# Nanobody design against an IS110-family transposase domain

A lysine in a loop near the target's C-terminus marks this site, alongside other basic residues, aromatic side chains and a glutamate. The target is a bacterial transposase IS116/IS110/IS902 C-terminal domain-containing protein, and the binder is a 119-residue nanobody. All structures and binding effects here are computed estimates, untested by experiment.

Target sequence: MANNHDPVSYALLQTIHGVGKILALIILYEIENIRRFASVQDFVSYSRLVKCAKESNGKKCGSGGSKIGNAHLKWAFSEAAVFFLNGNEPAKKYLDRLTKKHGKSKALSILAHKLGRAVYFMLKNKEAFDQNKFLNL

Starting nanobody: QVQLAETGGGLVQPGGARTLSCAASESILSFRSVGWYRQAPGKPRELVAEIFRSGITEYGDSLKGRFTISRDNAANTVNLQMNNLAPEDTALYYCNAARTTDISEADYWGQGTQVTVSS

Numbering is sequential along each chain and follows no antibody scheme. The lysine is target K126, in a loop with E127, while R35, R117, Y120, F121, K124 and N125 lie in helices. Mutations are always in the binder, and each mutant is built from and compared with the baseline, the best design so far.

## 1. S54A+S104G

In CDR2, S54 hydrogen-bonds to the backbone of target K126, while S104 in CDR3 has no lasting contact. Calculations indicate that the mutations favor complex formation, and both enter the baseline.

A54 only grazes target K126 and E127, and G104 grazes A38 and S39. Binder D102 gains a salt bridge to R117 and binder E58 packs against K126, while binder Y37 lets go of R35 and binder E105 of Y120. Glycine's flexibility may help CDR3 settle, though the two mutations cannot be separated.

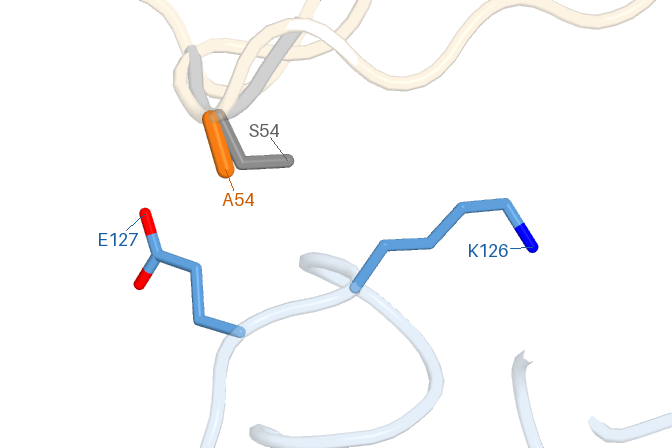
S54A beside target K126 and E127, with the old side chain gray, the new one orange and target residues blue. Dashes in these pictures mark polar contacts in a single prediction; the text counts only contacts that most of the models share.

## 2. D102E+I103Q

In CDR3, D102 pairs with target R117 and I103 brushes target S39. Predicted affinity increases, and both mutations are kept.

E102 retains the salt bridge and hydrogen-bonds through its backbone to target Q41. Q103 only skims A38 and S39. The longer acid may reach the arginine more comfortably, and glutamine may suit a mostly exposed position.

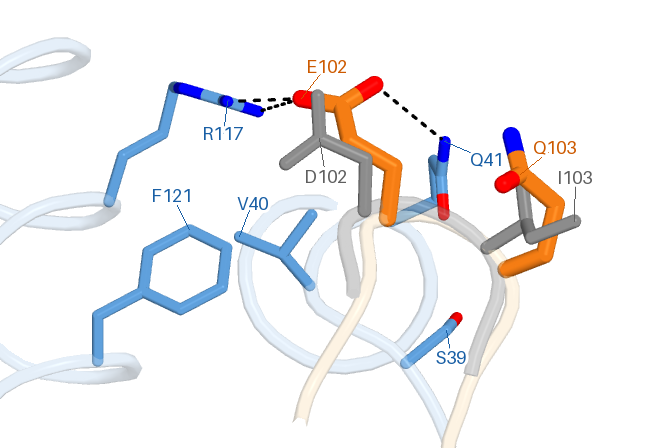
D102E+I103Q with target S39, Q41, R117 and F121.

## 3. R32E+F52S

R32 in CDR1 rests on target N125, and F52 in CDR2 lies against N125 and K126. The mutant is predicted to be a far weaker binder and is dropped.

No reliable binding pose emerges. Serine cannot cover the lysine's hydrocarbon stem as a phenyl ring can, a plausible cause, although the charge reversal at 32 may contribute.

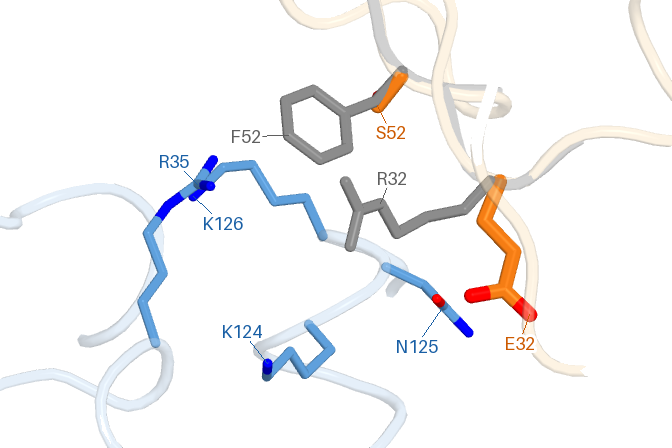
R32E+F52S laid onto the baseline pose, near target K124, N125 and K126.

## 4. F52I+A54I

F52 packs against target N125 and K126, and A54 sits at the fringe of K126 and E127. With these mutations in place, predicted binding is far weaker than for the baseline, which stands.

The complex cannot be modelled with confidence. Isoleucine is hydrophobic but lacks the ring's flat face, and a branched side chain at 54 may crowd the target loop.

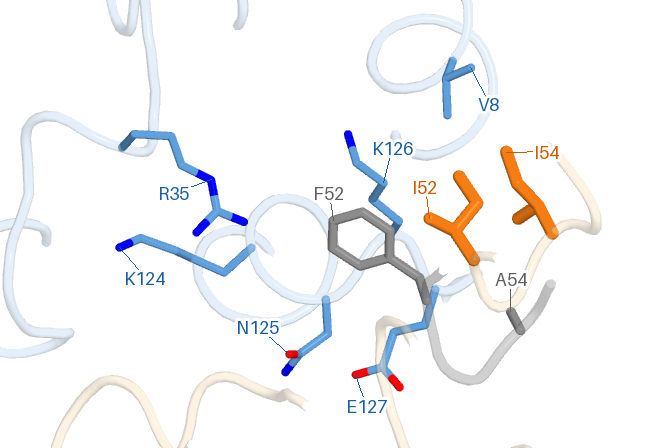
F52I+A54I with target N125, K126 and E127.

## 5. E50K+F52L

E50 in CDR2 forms a salt bridge with target R35, and F52 covers N125 and K126. Under these mutations, computed binding is much worse, so neither is kept.

There is no trustworthy pose to inspect. Lysine would put a positive charge opposite R35, probably turning attraction into repulsion just as the ring at 52 is lost.

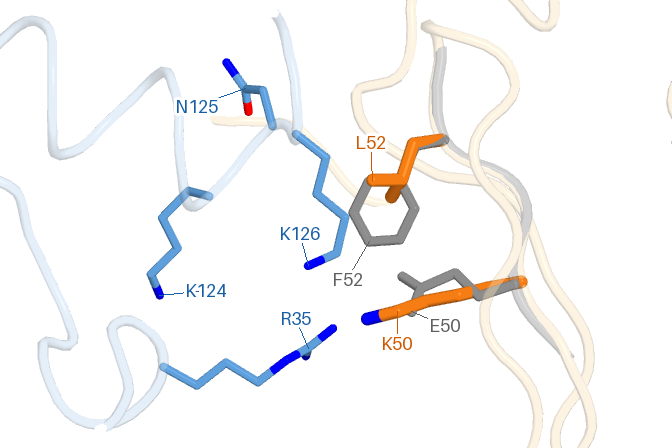
E50K+F52L laid onto the baseline pose, near target R35, N125 and K126.

## 6. E50L+F52L

The same positions change, E50 facing target R35 and F52 facing N125 and K126. Calculations indicate that this pair strongly disfavors complex formation, leaving the baseline unchanged.

The pose is again uncertain. Leucine at 50 is uncharged, so repulsion alone cannot account for both this mutant and the previous one. Their shared losses, the acid and the ring, are likelier causes.

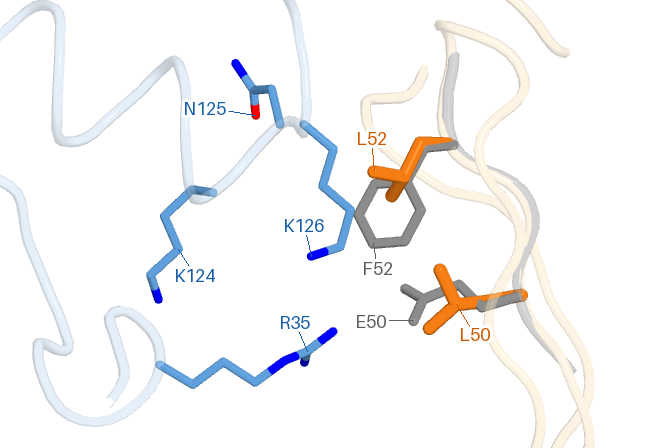
E50L+F52L laid onto the baseline pose, near target R35, N125 and K126.

## 7. E102D+G104S

These mutations restore two starting residues in CDR3, where E102 engages target R117 and Q41, and G104 grazes A38 and S39. Predicted affinity decreases, and the baseline stays.

D102 hardly reaches R117, and S104 has no stable contact. Binder Y37 and E105 regain hydrogen bonds to R35 and Y120, but binder T100 stops packing on K124, and binder R32 nears that lysine's like charge. The lost salt bridge probably matters, though the serine may share responsibility.

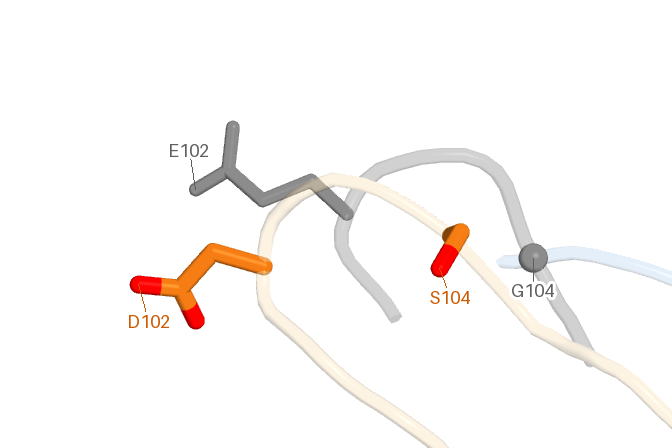
E102D+G104S, with the old binder laid onto the new pose and no target residue close enough to draw.

## 8. F52D+E58Y

F52 lies on target N125 and K126, while E58, also in CDR2, forms salt bridges with R35 and K126. The mutant is expected to be a much weaker binder and is set aside.

Modelling gives no dependable pose. Moving the acid to 52 and the ring to 58 preserves net charge, so the placement of each group appears to matter.

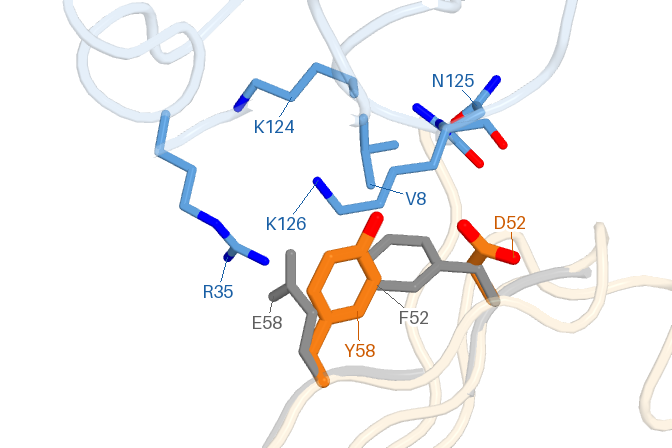
F52D+E58Y laid onto the baseline pose, near target R35, N125 and K126.

## 9. R53W+I56Y

In CDR2, R53 pairs with target E127 and I56 packs against K126. With both replaced, predicted binding is far weaker, and the baseline holds.

The binder finds no convincing placement. Tryptophan cannot complement the glutamate's charge, and two large rings may not fit beside this loop.

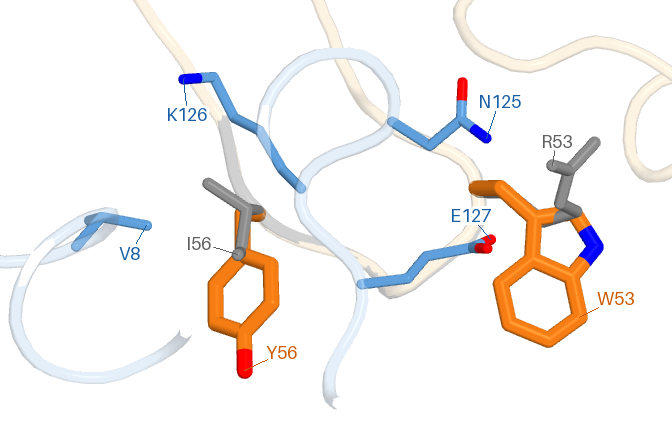
R53W+I56Y laid onto the baseline pose, near target K126 and E127.

## 10. R32Y+G104S

R32 rests on target N125, and G104 lightly touches A38 and S39. Under these mutations, predicted binding is essentially unaffected, and the baseline is retained.

Neither new residue holds a contact, and the pose shifts. In CDR3, R99 gains a salt bridge to target E127, the T100 backbone bonds to N125, and E102 packs on F121. Binder I56 leaves K126, while T100 and E105 leave K124. These gains and losses may cancel.

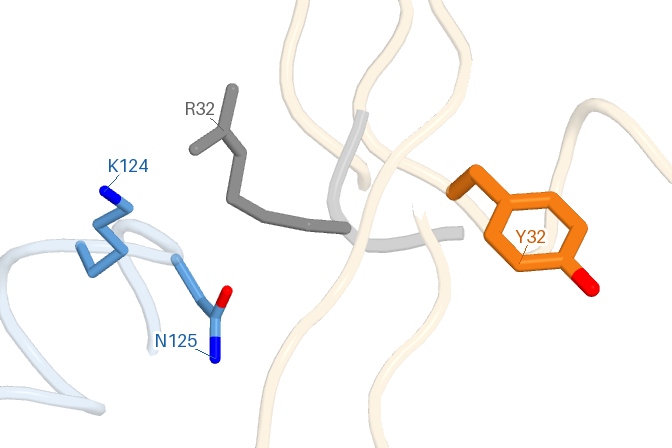
R32Y with target K124 and N125.

## 11. E105D+A106K

In CDR3, E105 forms a salt bridge with target K124, and A106 makes no persistent contact. Calculations indicate that the mutations strongly favor complex formation, and both join the baseline.

D105 keeps the salt bridge, K106 has no steady partner, and binder R32 moves near the like-charged K124. These contacts do not explain the gain. A shorter acid might hold the lysine more firmly, or K106 might influence the loop's shape.

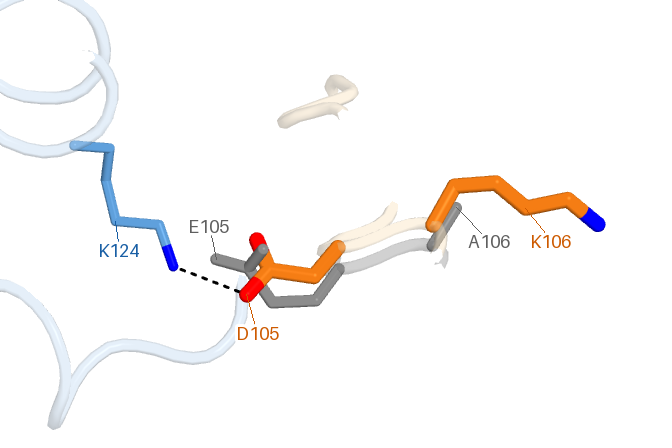
E105D+A106K with target K124.

## 12. I56T+D105V

I56 packs against target K126, and D105 pairs with K124. Computed affinity falls sharply, so the mutant is discarded.

T56 touches target V8 instead of K126, and V105 packs on K124 without balancing its charge. Binder R32 no longer sits near that charge, but this relief seems small beside the lost packing and salt bridge.

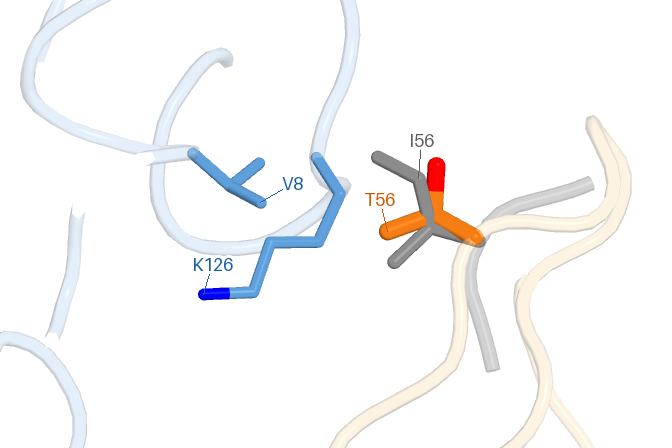
I56T with target V8 and K126.

## 13. E102D+D105F

The CDR3 acids E102 and D105 pair with target R117 and K124, respectively. The mutant is predicted to be by far the weaker binder and is not kept.

D102 reaches R117 only through a backbone hydrogen bond. F105 packs against Y120, F121 and K124, binder R32 bonds to N125, and binder T100 loses its packing on K124. The added aromatic contact apparently cannot replace the salt bridges.

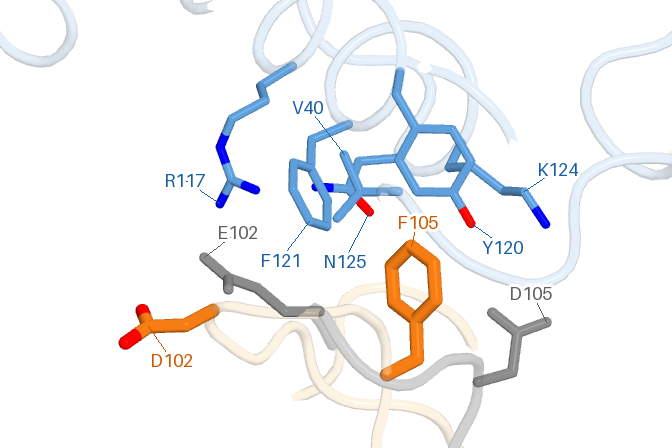
E102D+D105F with target R117, Y120, F121 and K124.

## 14. A54S+G104S

Both starting serines return, replacing A54 at the edge of target K126 and E127, and G104 beside A38 and S39. With them in place, predicted binding is much weaker, and the baseline remains.

S54 recovers its hydrogen bond to the K126 backbone, binder E102 gains one to Q41, and S104 has no lasting contact. The contacts do not account for the drop, but its direction agrees with mutant 1.

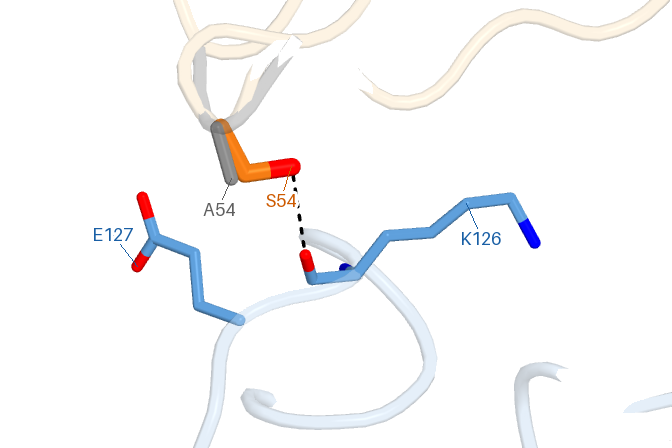
A54S with target K126 and E127.

## 15. F52S+G104Q

F52 packs against target K126, and G104 skims A38 and S39. Under these mutations, modelled binding is far worse, and neither carries forward.

No credible pose is found, as with every mutant that replaces F52. That pattern implicates the ring, although F52 is never changed alone and glutamine could also constrain CDR3.

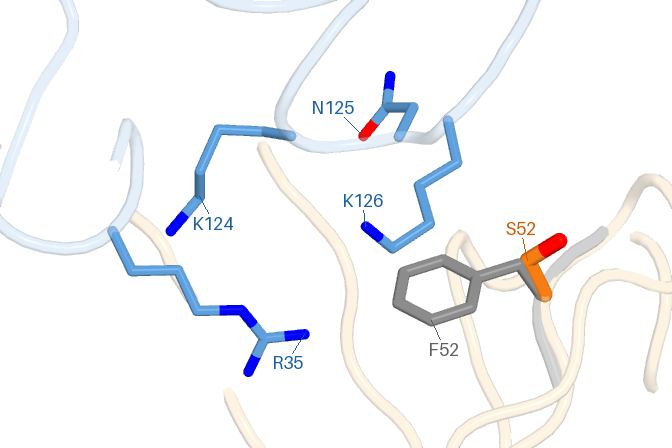
F52S laid onto the baseline pose, near target N125 and K126.

## 16. E58I+T100V

E58 bridges target R35 and K126. T100 in CDR3 packs against F121 and K124 and hydrogen-bonds to N125. Calculations indicate that the mutations strongly disfavor complex formation, so the baseline stands.

I58 still packs on K126 and V100 on F121 and K124, but their salt bridges and hydrogen bond disappear. Binder R32 gains a bond to the K124 backbone. With packing preserved, the missing polar interactions are the likely cost.

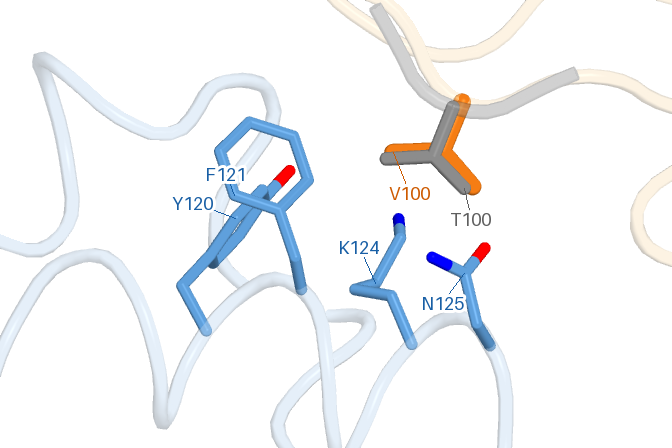
T100V with target F121, K124 and N125.

## Final design

The best design is mutant 11, carrying S54A+D102E+I103Q+S104G+E105D+A106K. It is predicted to bind far better than the starting nanobody, with a confidently modelled interface.

Final nanobody: QVQLAETGGGLVQPGGARTLSCAASESILSFRSVGWYRQAPGKPRELVAEIFRAGITEYGDSLKGRFTISRDNAANTVNLQMNNLAPEDTALYYCNAARTTEQGDKDYWGQGTQVTVSS

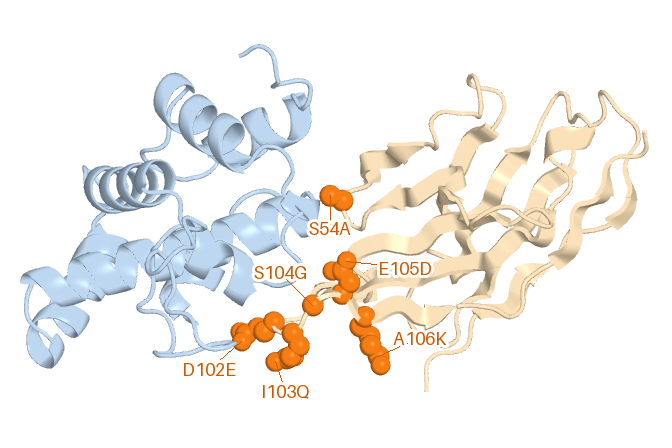
The final complex, with the target pale blue, the binder pale orange and side chains that differ from the start as orange spheres.

## What the target wants

The predictions favor acids facing the target's basic residues: binder E50 at R35, E58 at R35 and K126, E102 at R117, and D105 at K124. Binder R53 supplies the opposite charge for target E127. Around these pairs, they favor the F52 ring and hydrophobic I56 against K126, and T100 packing on F121 and K124 while hydrogen-bonding to N125.

At the margins, the favored design combines small A54 and G104 with polar Q103 and K106. Since mutations come in pairs, each position's share remains an inference.

The predictions argue against replacing F52, trading interface charges for hydrophobic groups, shortening the acid at 102, or restoring serines at 54 and 104 together. An extra hydrogen bond or more packing does not by itself improve predicted binding.